Mutating a nanobody against a Natranaerobiales phosphoesterase

The target is an HXTX phosphoesterase from Natranaerobiales, possibly a single domain of the full protein. The site is a stretch of strands bearing histidines and aromatic side chains, bordered by loops. The binder is a 117-residue nanobody.

Target sequence: MSMENKLFLVAIPRGRLLSVASSIQRKLNEIFDIYDEKLPPLHVTIDHLTINNQDEYDKAVQIIENICHSKPPFNLQVNGFSFFGPPHKSINLYVEKTTQLQDLSLEIHEALEQEGLSSRPIYNEWEYHISLINTTFALREWSETEFTKAKELVKEWNVNMSCKVEWLELWKPKFQPHLEIEEFFTLGKGEN

Starting nanobody: QVQLVESGGGLVQPGGSLRLSCAASRSIFDFFNSGWYRQAPGKERESVASHTPRGITNYADSVKGRFTISRDNAKNTVYLQMNSLKPEDTAVYYCTTYGESGQVASWGQGTQVTVSS

Co-folded model of the target and the binder:
């Protein structure tokens, strides 16, 4: 299967959080030149999907829409930085695993997995984050020296803020253009 | 849940070659970073080789030039070609997948490679 049948279900940072996160991402890339001039859009991954036909697409959309309708808007809480790797090194904002985030994400994942639509490899040890620089879709990998410098640099920056998430988005990743937004899923008012 | 199954390990003499395979239970290797770790007795696991969906590869210094990672997305399989094997390559080799930002997400059960005269 090609990457063309992959979709991202995401929560989007907004407001001051988006402003601050975008500024940090841009500054890091100006210093280290990991990406070309086009930076990947900031997001928190809720799930990844593999969709092979329209019937699967429609089923996935219905599942996600129904679950989102039953869940309230929630705060996306960022508290500092996190780092993954080696070998695939990344600089991230740490997203707290709040009850609301985890309940929404887990319920969606389990429903999609039951239908064979989720392609997320493992869930229970997943750390939520907003990736600022990572190498999955980059032109190159950080050197060890660069990664160490980047980690030291971000220690000087304090990020402890949140935004309200009121909807999720379904993204189709593309390299040109870098994505298409396929769906928006508005969260409900917290009614069951 | 994604399951990873390694195969291809065995006993080989120094200078020999082995090819390891890792089959995943669903389509993930064209989208997630993947790779190989190894663990020798009494030692911590170490990354041996990995690659990104865009084809960027990483190798431990101790295996550069001798090991090659590759994948076959149609078969949902990742390979590790190991040439010029040395006794210090003796270990259990694990297939891994990573999340989009490089956190390790899944491990296989491992396959033993023993390099001995």
């Amino acid at each position: 299967m090609s990457m063309e049948n992959k979709l991202f279900l995401v929560a989007i940072p907004r407001g001051r959080l988006l402003s601050v996160a975008s500024s940090i991402q841009r500054k890091l890339n100006e210093i280290f030149d990991i990406y070309d001039e086009k930076l990947p859009p900031l997001h928190v991954t809720i799930d990844h999907l593999t969709i092979n036909n329209q019937d699967e697409y429609d089923k996935a959309v219905q599942i996600i829409e129904n679950i989102c309708h039953s869940k309230p808007p929630f705060n996306l809480q960022v508290n500092g930085f996190s780092f993954f790797g080696p070998p695939h090194k990344s600089i991230n904002l740490y997203v707290e695993k709040t009850t609301q985030l985890q309940d929404l994400s887990l319920e969606i994942h389990e429903a999609l997995e039951q239908e064979g639509l989720s392609s997320r490899p493992i869930y229970n040890e997943w750390e939520y984050h907003i990736s600022l620089i990572n190498t999955t879709f980059a032109l190159r990998e950080w050197s060890e020296t660069e990664f160490t410098k980047a980690k030291e640099l971000v220690k000087e920056w304090n990020v402890n803020m949140s935004c309200k998430v009121e909807w999720l988005e379904l993204w189709k990743p593309k390299f040109q253009p870098h994505l298409e937004i396929e769906e928006f899923f508005t969260l409900g008012k917290g009614e069951n | 849940q994604v399951q990873l199954v390694e195969s291809g390990g065995g006993l080989v003499q120094p200078g020999g070659s082995l090819r390891l395979s890792c089959a995943a239970s669903r389509s993930i290797f064209d989208f997630f970073n993947s790779g190989w770790y190894r663990q020798a007795p009494g030692k911590e696991r170490e990354s041996v080789a990995s690659h990104t969906p865009r084809g960027i590869t990483n190798y431990a210094d101790s295996v550069k030039g001798r090991f090659t990672i590759s994948r076959d997305n149609a078969k949902n399989t990742v390979y590790l070609q190991m040439n010029s094997l040395k006794p210090e390559d003796t270990a259990v080799y694990y297939c891994t997948t990573y999340g989009e930002s490089g956190q390790v997400a899944s491990w296989g059960q491992g396959t033993q490679v023993t390099v001995s005269s």

All structures and binding effects here are computed predictions, not laboratory measurements. Numbering runs sequentially along each chain and follows no antibody scheme. Mutations are always in the binder, and each design is compared with the working design, the best one so far.

Modeling suggests that with S50->Y + S106->G the binder loses much of its affinity. S50, in CDR2, packs against target P87 and H88 and hydrogen-bonds to the latter, while S106 in CDR3 only grazes the target. The variant cannot be placed reliably. Tyrosine may crowd that loop, though the two mutations are not separated.

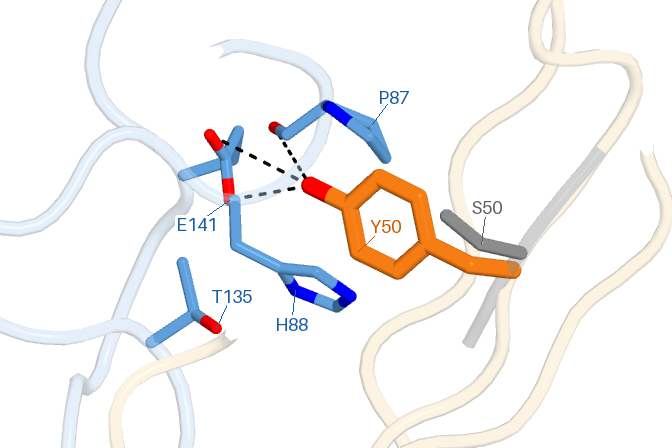
S50->Y near target P87 and H88, with the old side chain gray, the new one orange and target residues blue. Only one of the repeated predictions is pictured each time, with dashes for its possible hydrogen bonds; the discussion ignores those that don't recur across predictions.

The R54->K variant probably binds far worse. R54, in CDR2, hydrogen-bonds to the backbone of target F137 and lies against target F137 and F175. Lysine keeps the charge but yields no trustworthy complex, which suggests that arginine's reach and flat guanidinium matter.

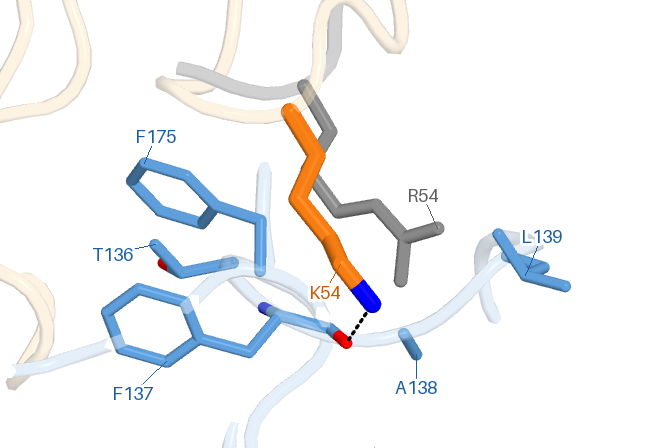
R54->K near target F137, L139 and F175.

With D30->I + Q103->Y, affinity will probably fall steeply. D30 in CDR1 forms a salt bridge with target K6, and Q103 in CDR3 rests on target F84 and W126 while bonding to the backbone of target E127. The new binding mode is uncertain, so neither mutation can be singled out.

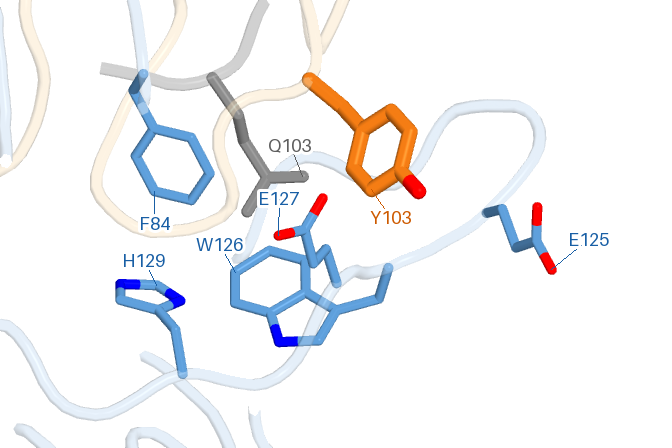
Q103->Y near target F84, W126 and E127.

The D30->E substitution is predicted to reduce affinity. Glutamate could in principle keep the salt bridge to target K6, yet the model finds no convincing orientation. The contacts do not explain why.

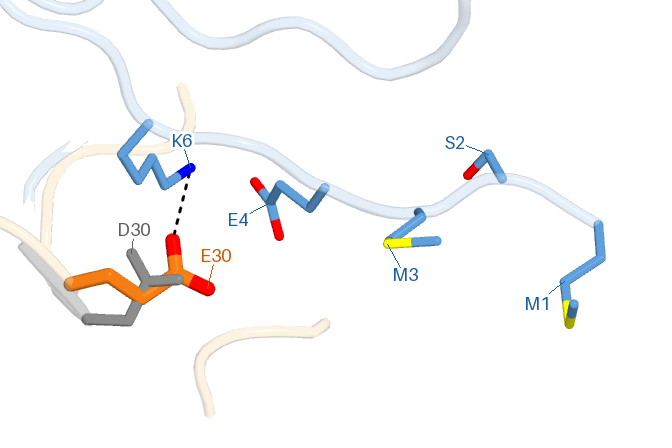
D30->E near target K6.

Per the model, N33->H + Q103->M sends binding sharply downward. N33, in CDR1, sits against target H88 and T136 and hydrogen-bonds to the threonine. Histidine adds bulk there, and methionine lacks the amide of binder Q103. Either could contribute, as the complex is no longer well defined.

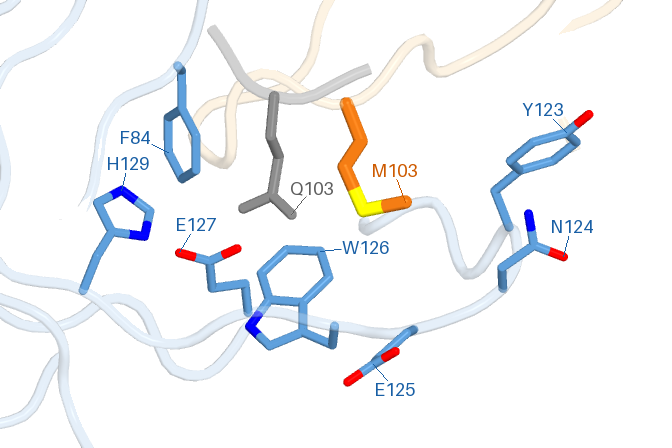
Q103->M near target F84, W126 and E127.

If the binder carries G99->N, it is expected to bind more strongly. This CDR3 glycine hardly reaches the target, whereas asparagine packs against target W126, plausibly filling unused space. Binder R26 also gains a bond to the backbone of target G116, though binder E100 loses its packing on target T45. This becomes the working design.

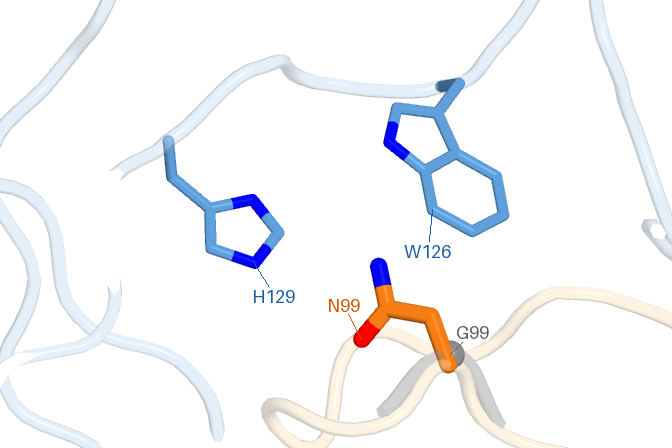
G99->N near target W126 and H129.

Modeling suggests that with F32->L + P53->M the binder loses affinity. In CDR1, leucine scarcely reaches target H48, where the phenylalanine ring packs. In CDR2, methionine keeps proline's contact with target T136 but trades target F175 for M3. Binder F31 also leaves target P173, so thinner packing may be the cost.

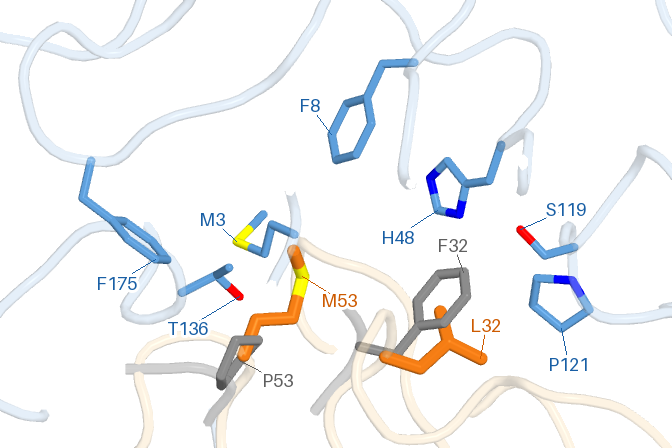
F32->L + P53->M near target H48, T136, F175 and M3.

The D30->E + N33->D variant probably binds far worse, and it has no dependable modeled arrangement. D30->E is already unfavorable alone. Aspartate may add to that by putting a charge, with no hydrogen-bond donor, where binder N33 bonds to target H88 and T136.

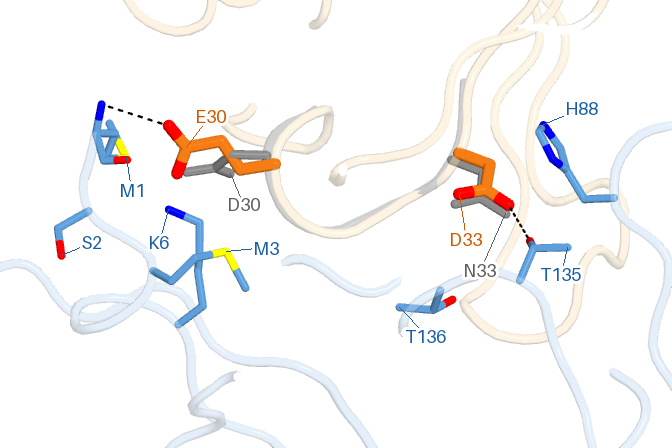
D30->E + N33->D near target K6, H88 and T136.

With F32->Y + R54->I, affinity will probably decrease. Tyrosine adds a hydrogen bond to target H48 and packs on target R120 and P121. Isoleucine still meets target F137 and F175, but gives up arginine's backbone bond and the salt bridge it now makes with target E37. Those losses may outweigh the tyrosine's new contacts.

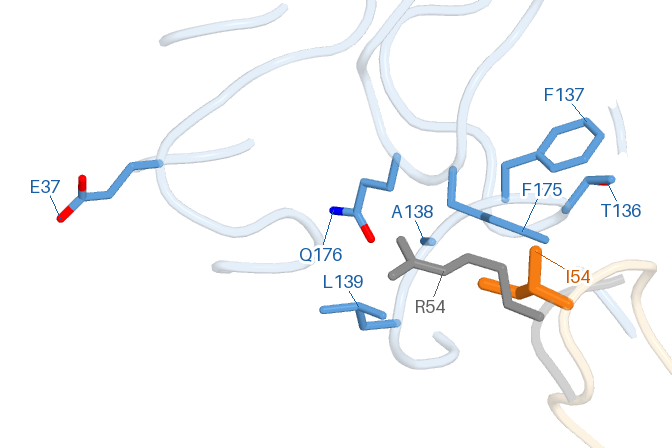
R54->I near target E37, F137 and F175.

The F31->Y + S106->I substitutions are predicted to reduce affinity. F31, in CDR1, lies on target K6, F8 and P173. Tyrosine stays on F8 but shifts toward target M3, F137 and H48, bonding to the histidine, and isoleucine picks up target P121. Meanwhile binder E100 loses its backbone bond to target T136, so the new contacts may come at the expense of CDR3's seating.

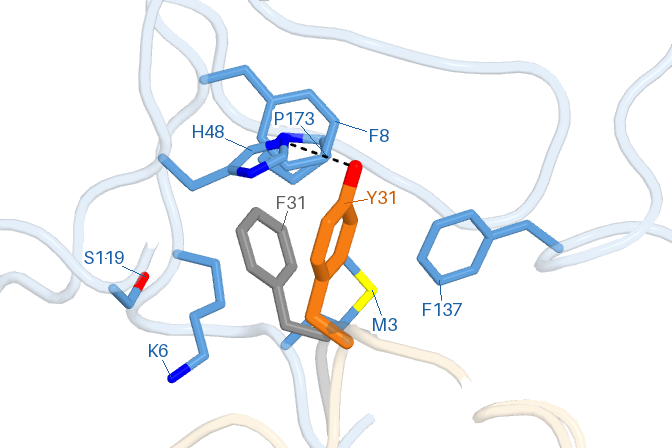
F31->Y near target F8, H48 and F137.

Per the model, F31->L moves binding neither up nor down. Leucine keeps target K6 and F8 and exchanges target P173 for F137. An aromatic ring seems unnecessary here, but the working design keeps phenylalanine.

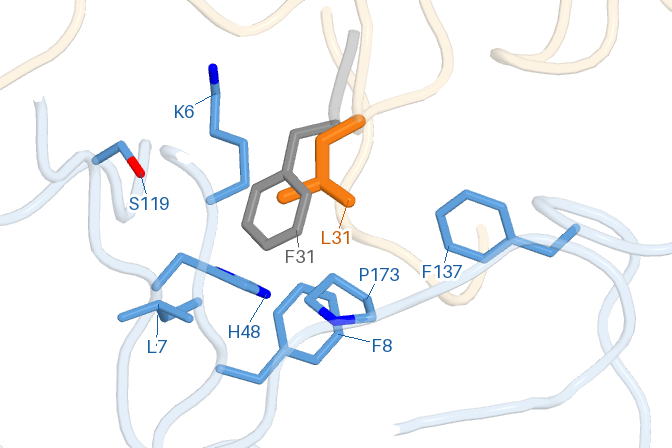
F31->L near target K6, F8, F137 and P173.

If the binder carries R54->K + G102->K, it is expected to bind much less strongly. G102, in CDR3, skims target F84, G85 and H88, and no clear complex emerges to show where a lysine would go. Since R54->K alone brings a large predicted loss, this says little about position 102.

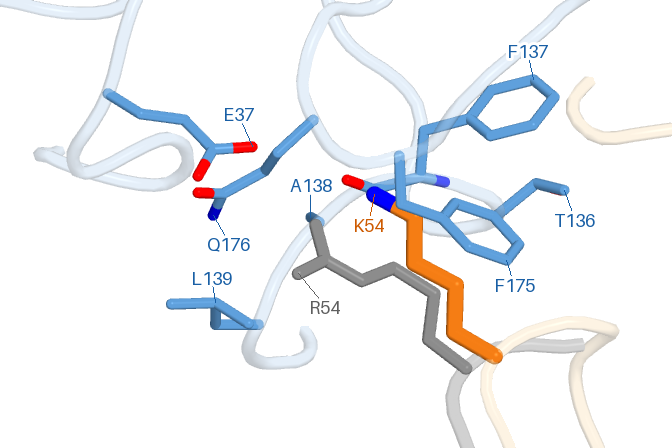
R54->K near target E37 and F137, with the variant laid onto the earlier design's pose.

Modeling suggests that with N33->S + S50->G the binder gains affinity. Both side chains shrink and lose their hydrogen bonds to target H88, and position 33 also lets go of target T136. In return, the backbone of binder S34 bonds to target H88, and framework Y37 packs on target P87 and bonds to the backbone of target P86. Together the smaller residues seem to let this loop settle against the nanobody. Both enter the working design.

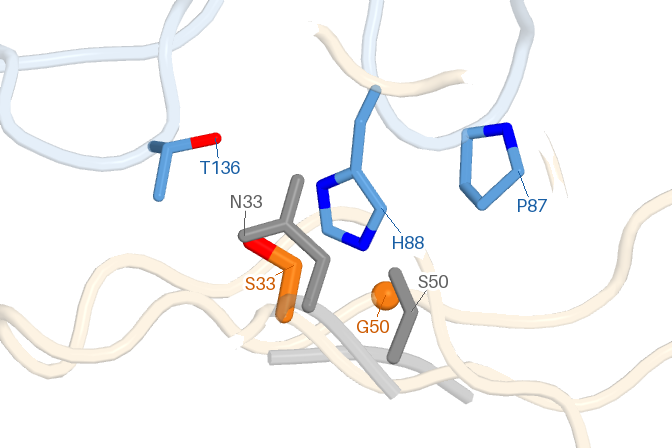
N33->S + S50->G near target P87, H88 and T136.

The T52->P variant probably binds far worse. This CDR2 position moves from target T136 to H88, while binder S33 and S34 lose their hold on that histidine and binder Y37 comes off target P87. Proline's constrained backbone may disturb the fit around the loop, and new CDR3 hydrogen bonds evidently do not compensate.

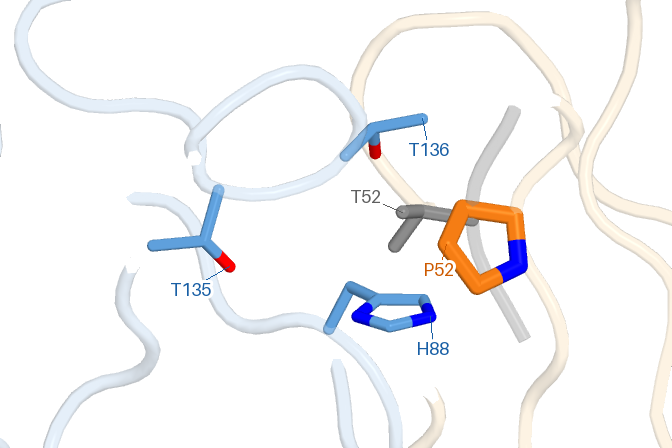
T52->P near target H88 and T136.

With D30->I, affinity will probably stay about the same. The aspartate by now only brushes target K6, and isoleucine just brushes target F175. The charge appears dispensable in this background, but the working design is unchanged.

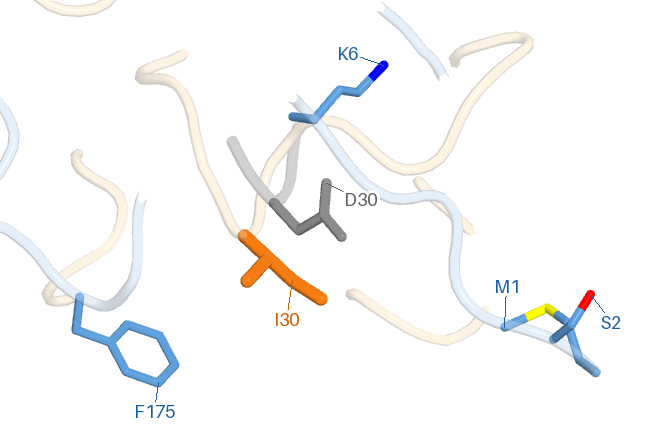
D30->I near target K6 and F175.

The E100->F + G102->N substitutions are predicted to reduce affinity greatly. E100, in CDR3, hydrogen-bonds to target H43, T45 and H48. Phenylalanine packs on target F8, H48 and F137 but cannot make those bonds, while asparagine adds bonds to target T135 and T136. Losing the carboxylate from this polar pocket is the likelier cause, though it is not tested alone.

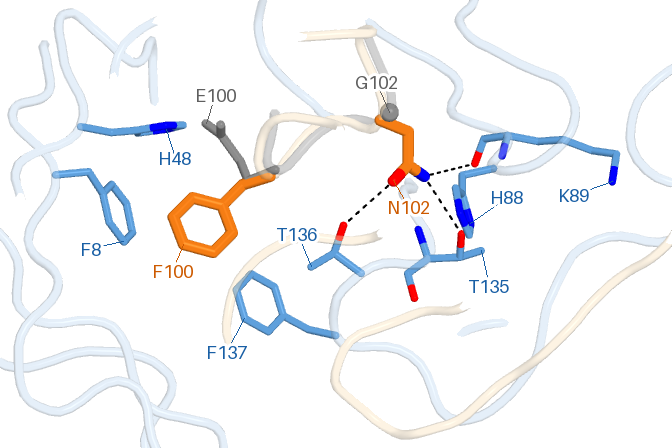
E100->F + G102->N near target F8, H48, T135 and T136.

Per the model, P53->L + I56->V moves binding downward. In CDR2, leucine still packs on target T136 and F137, and valine on target L139 and R140. Binder Y37 loses its packing on target P87, but the local contacts offer no clear explanation.

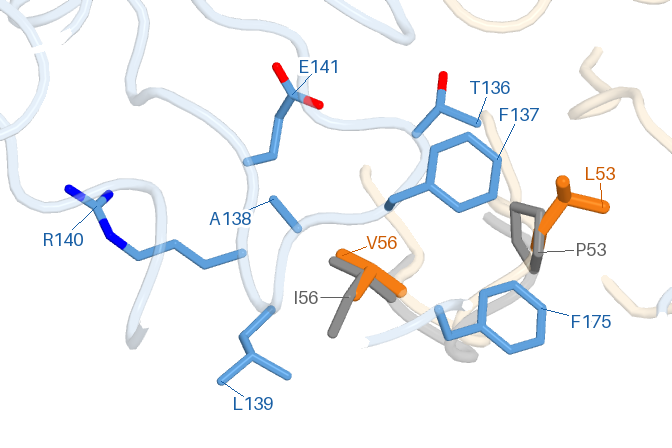
P53->L + I56->V near target T136, F137, L139 and R140.

If the binder carries R26->S + F31->I, it is expected to bind more strongly. In CDR1, serine gives up arginine's salt bridge to target E113 and its bond to the backbone of target S118. Isoleucine keeps target K6 and P173 but leaves target F8. Lost contacts do not account for a gain, and neither mutation can take the credit alone. Both are kept.

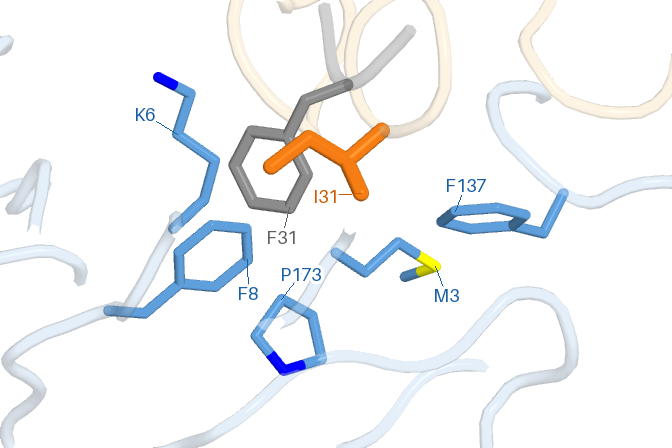
F31->I near target K6, F8 and P173.

That design is the best overall, combining R26->S + F31->I + N33->S + S50->G + G99->N. It is predicted to bind far better than the starting nanobody, with a confidently modeled interface.

Final nanobody: QVQLVESGGGLVQPGGSLRLSCAASSSIFDIFSSGWYRQAPGKERESVAGHTPRGITNYADSVKGRFTISRDNAKNTVYLQMNSLKPEDTAVYYCTTYNESGQVASWGQGTQVTVSS

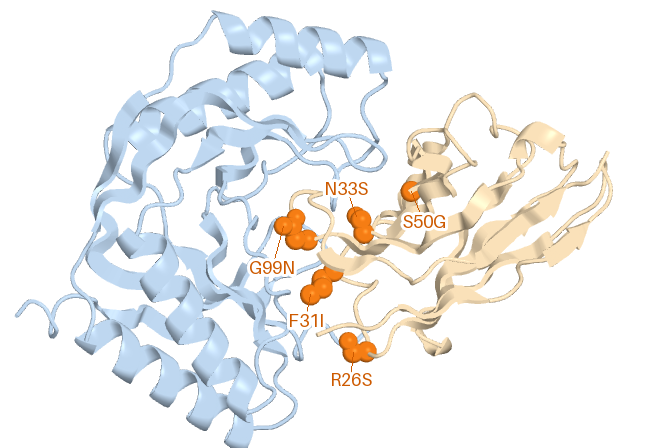
The whole final complex, with the target pale blue, the binder pale orange and side chains that differ from the start as orange spheres.

The predictions favor a binder that reaches target H43, T45 and H48 with the carboxylate of E100, while binder S101 bonds to target S90 and H129. In CDR3 they also prefer asparagine to glycine at 99, and Q103 stays against target F84. Around target P86 to H88 they favor small residues at binder 33 and 50 together, with binder S34, Y37, N58 and Y98 holding the loop. Along target T136 to R140, they favor keeping binder T52, P53, I56 and especially R54, where lysine is a poor substitute. Binder 31 suits a hydrophobic side chain against target K6 and P173, and binder 32 is best left as phenylalanine on target H48. The starting salt bridges from binder 26 and 30 appear expendable.

The model disfavors proline at binder 52 and glutamate at 30. Bulk at 33 or 50, aspartate at 33, and replacements of E100 or Q103 also look risky, although each is seen only alongside another mutation.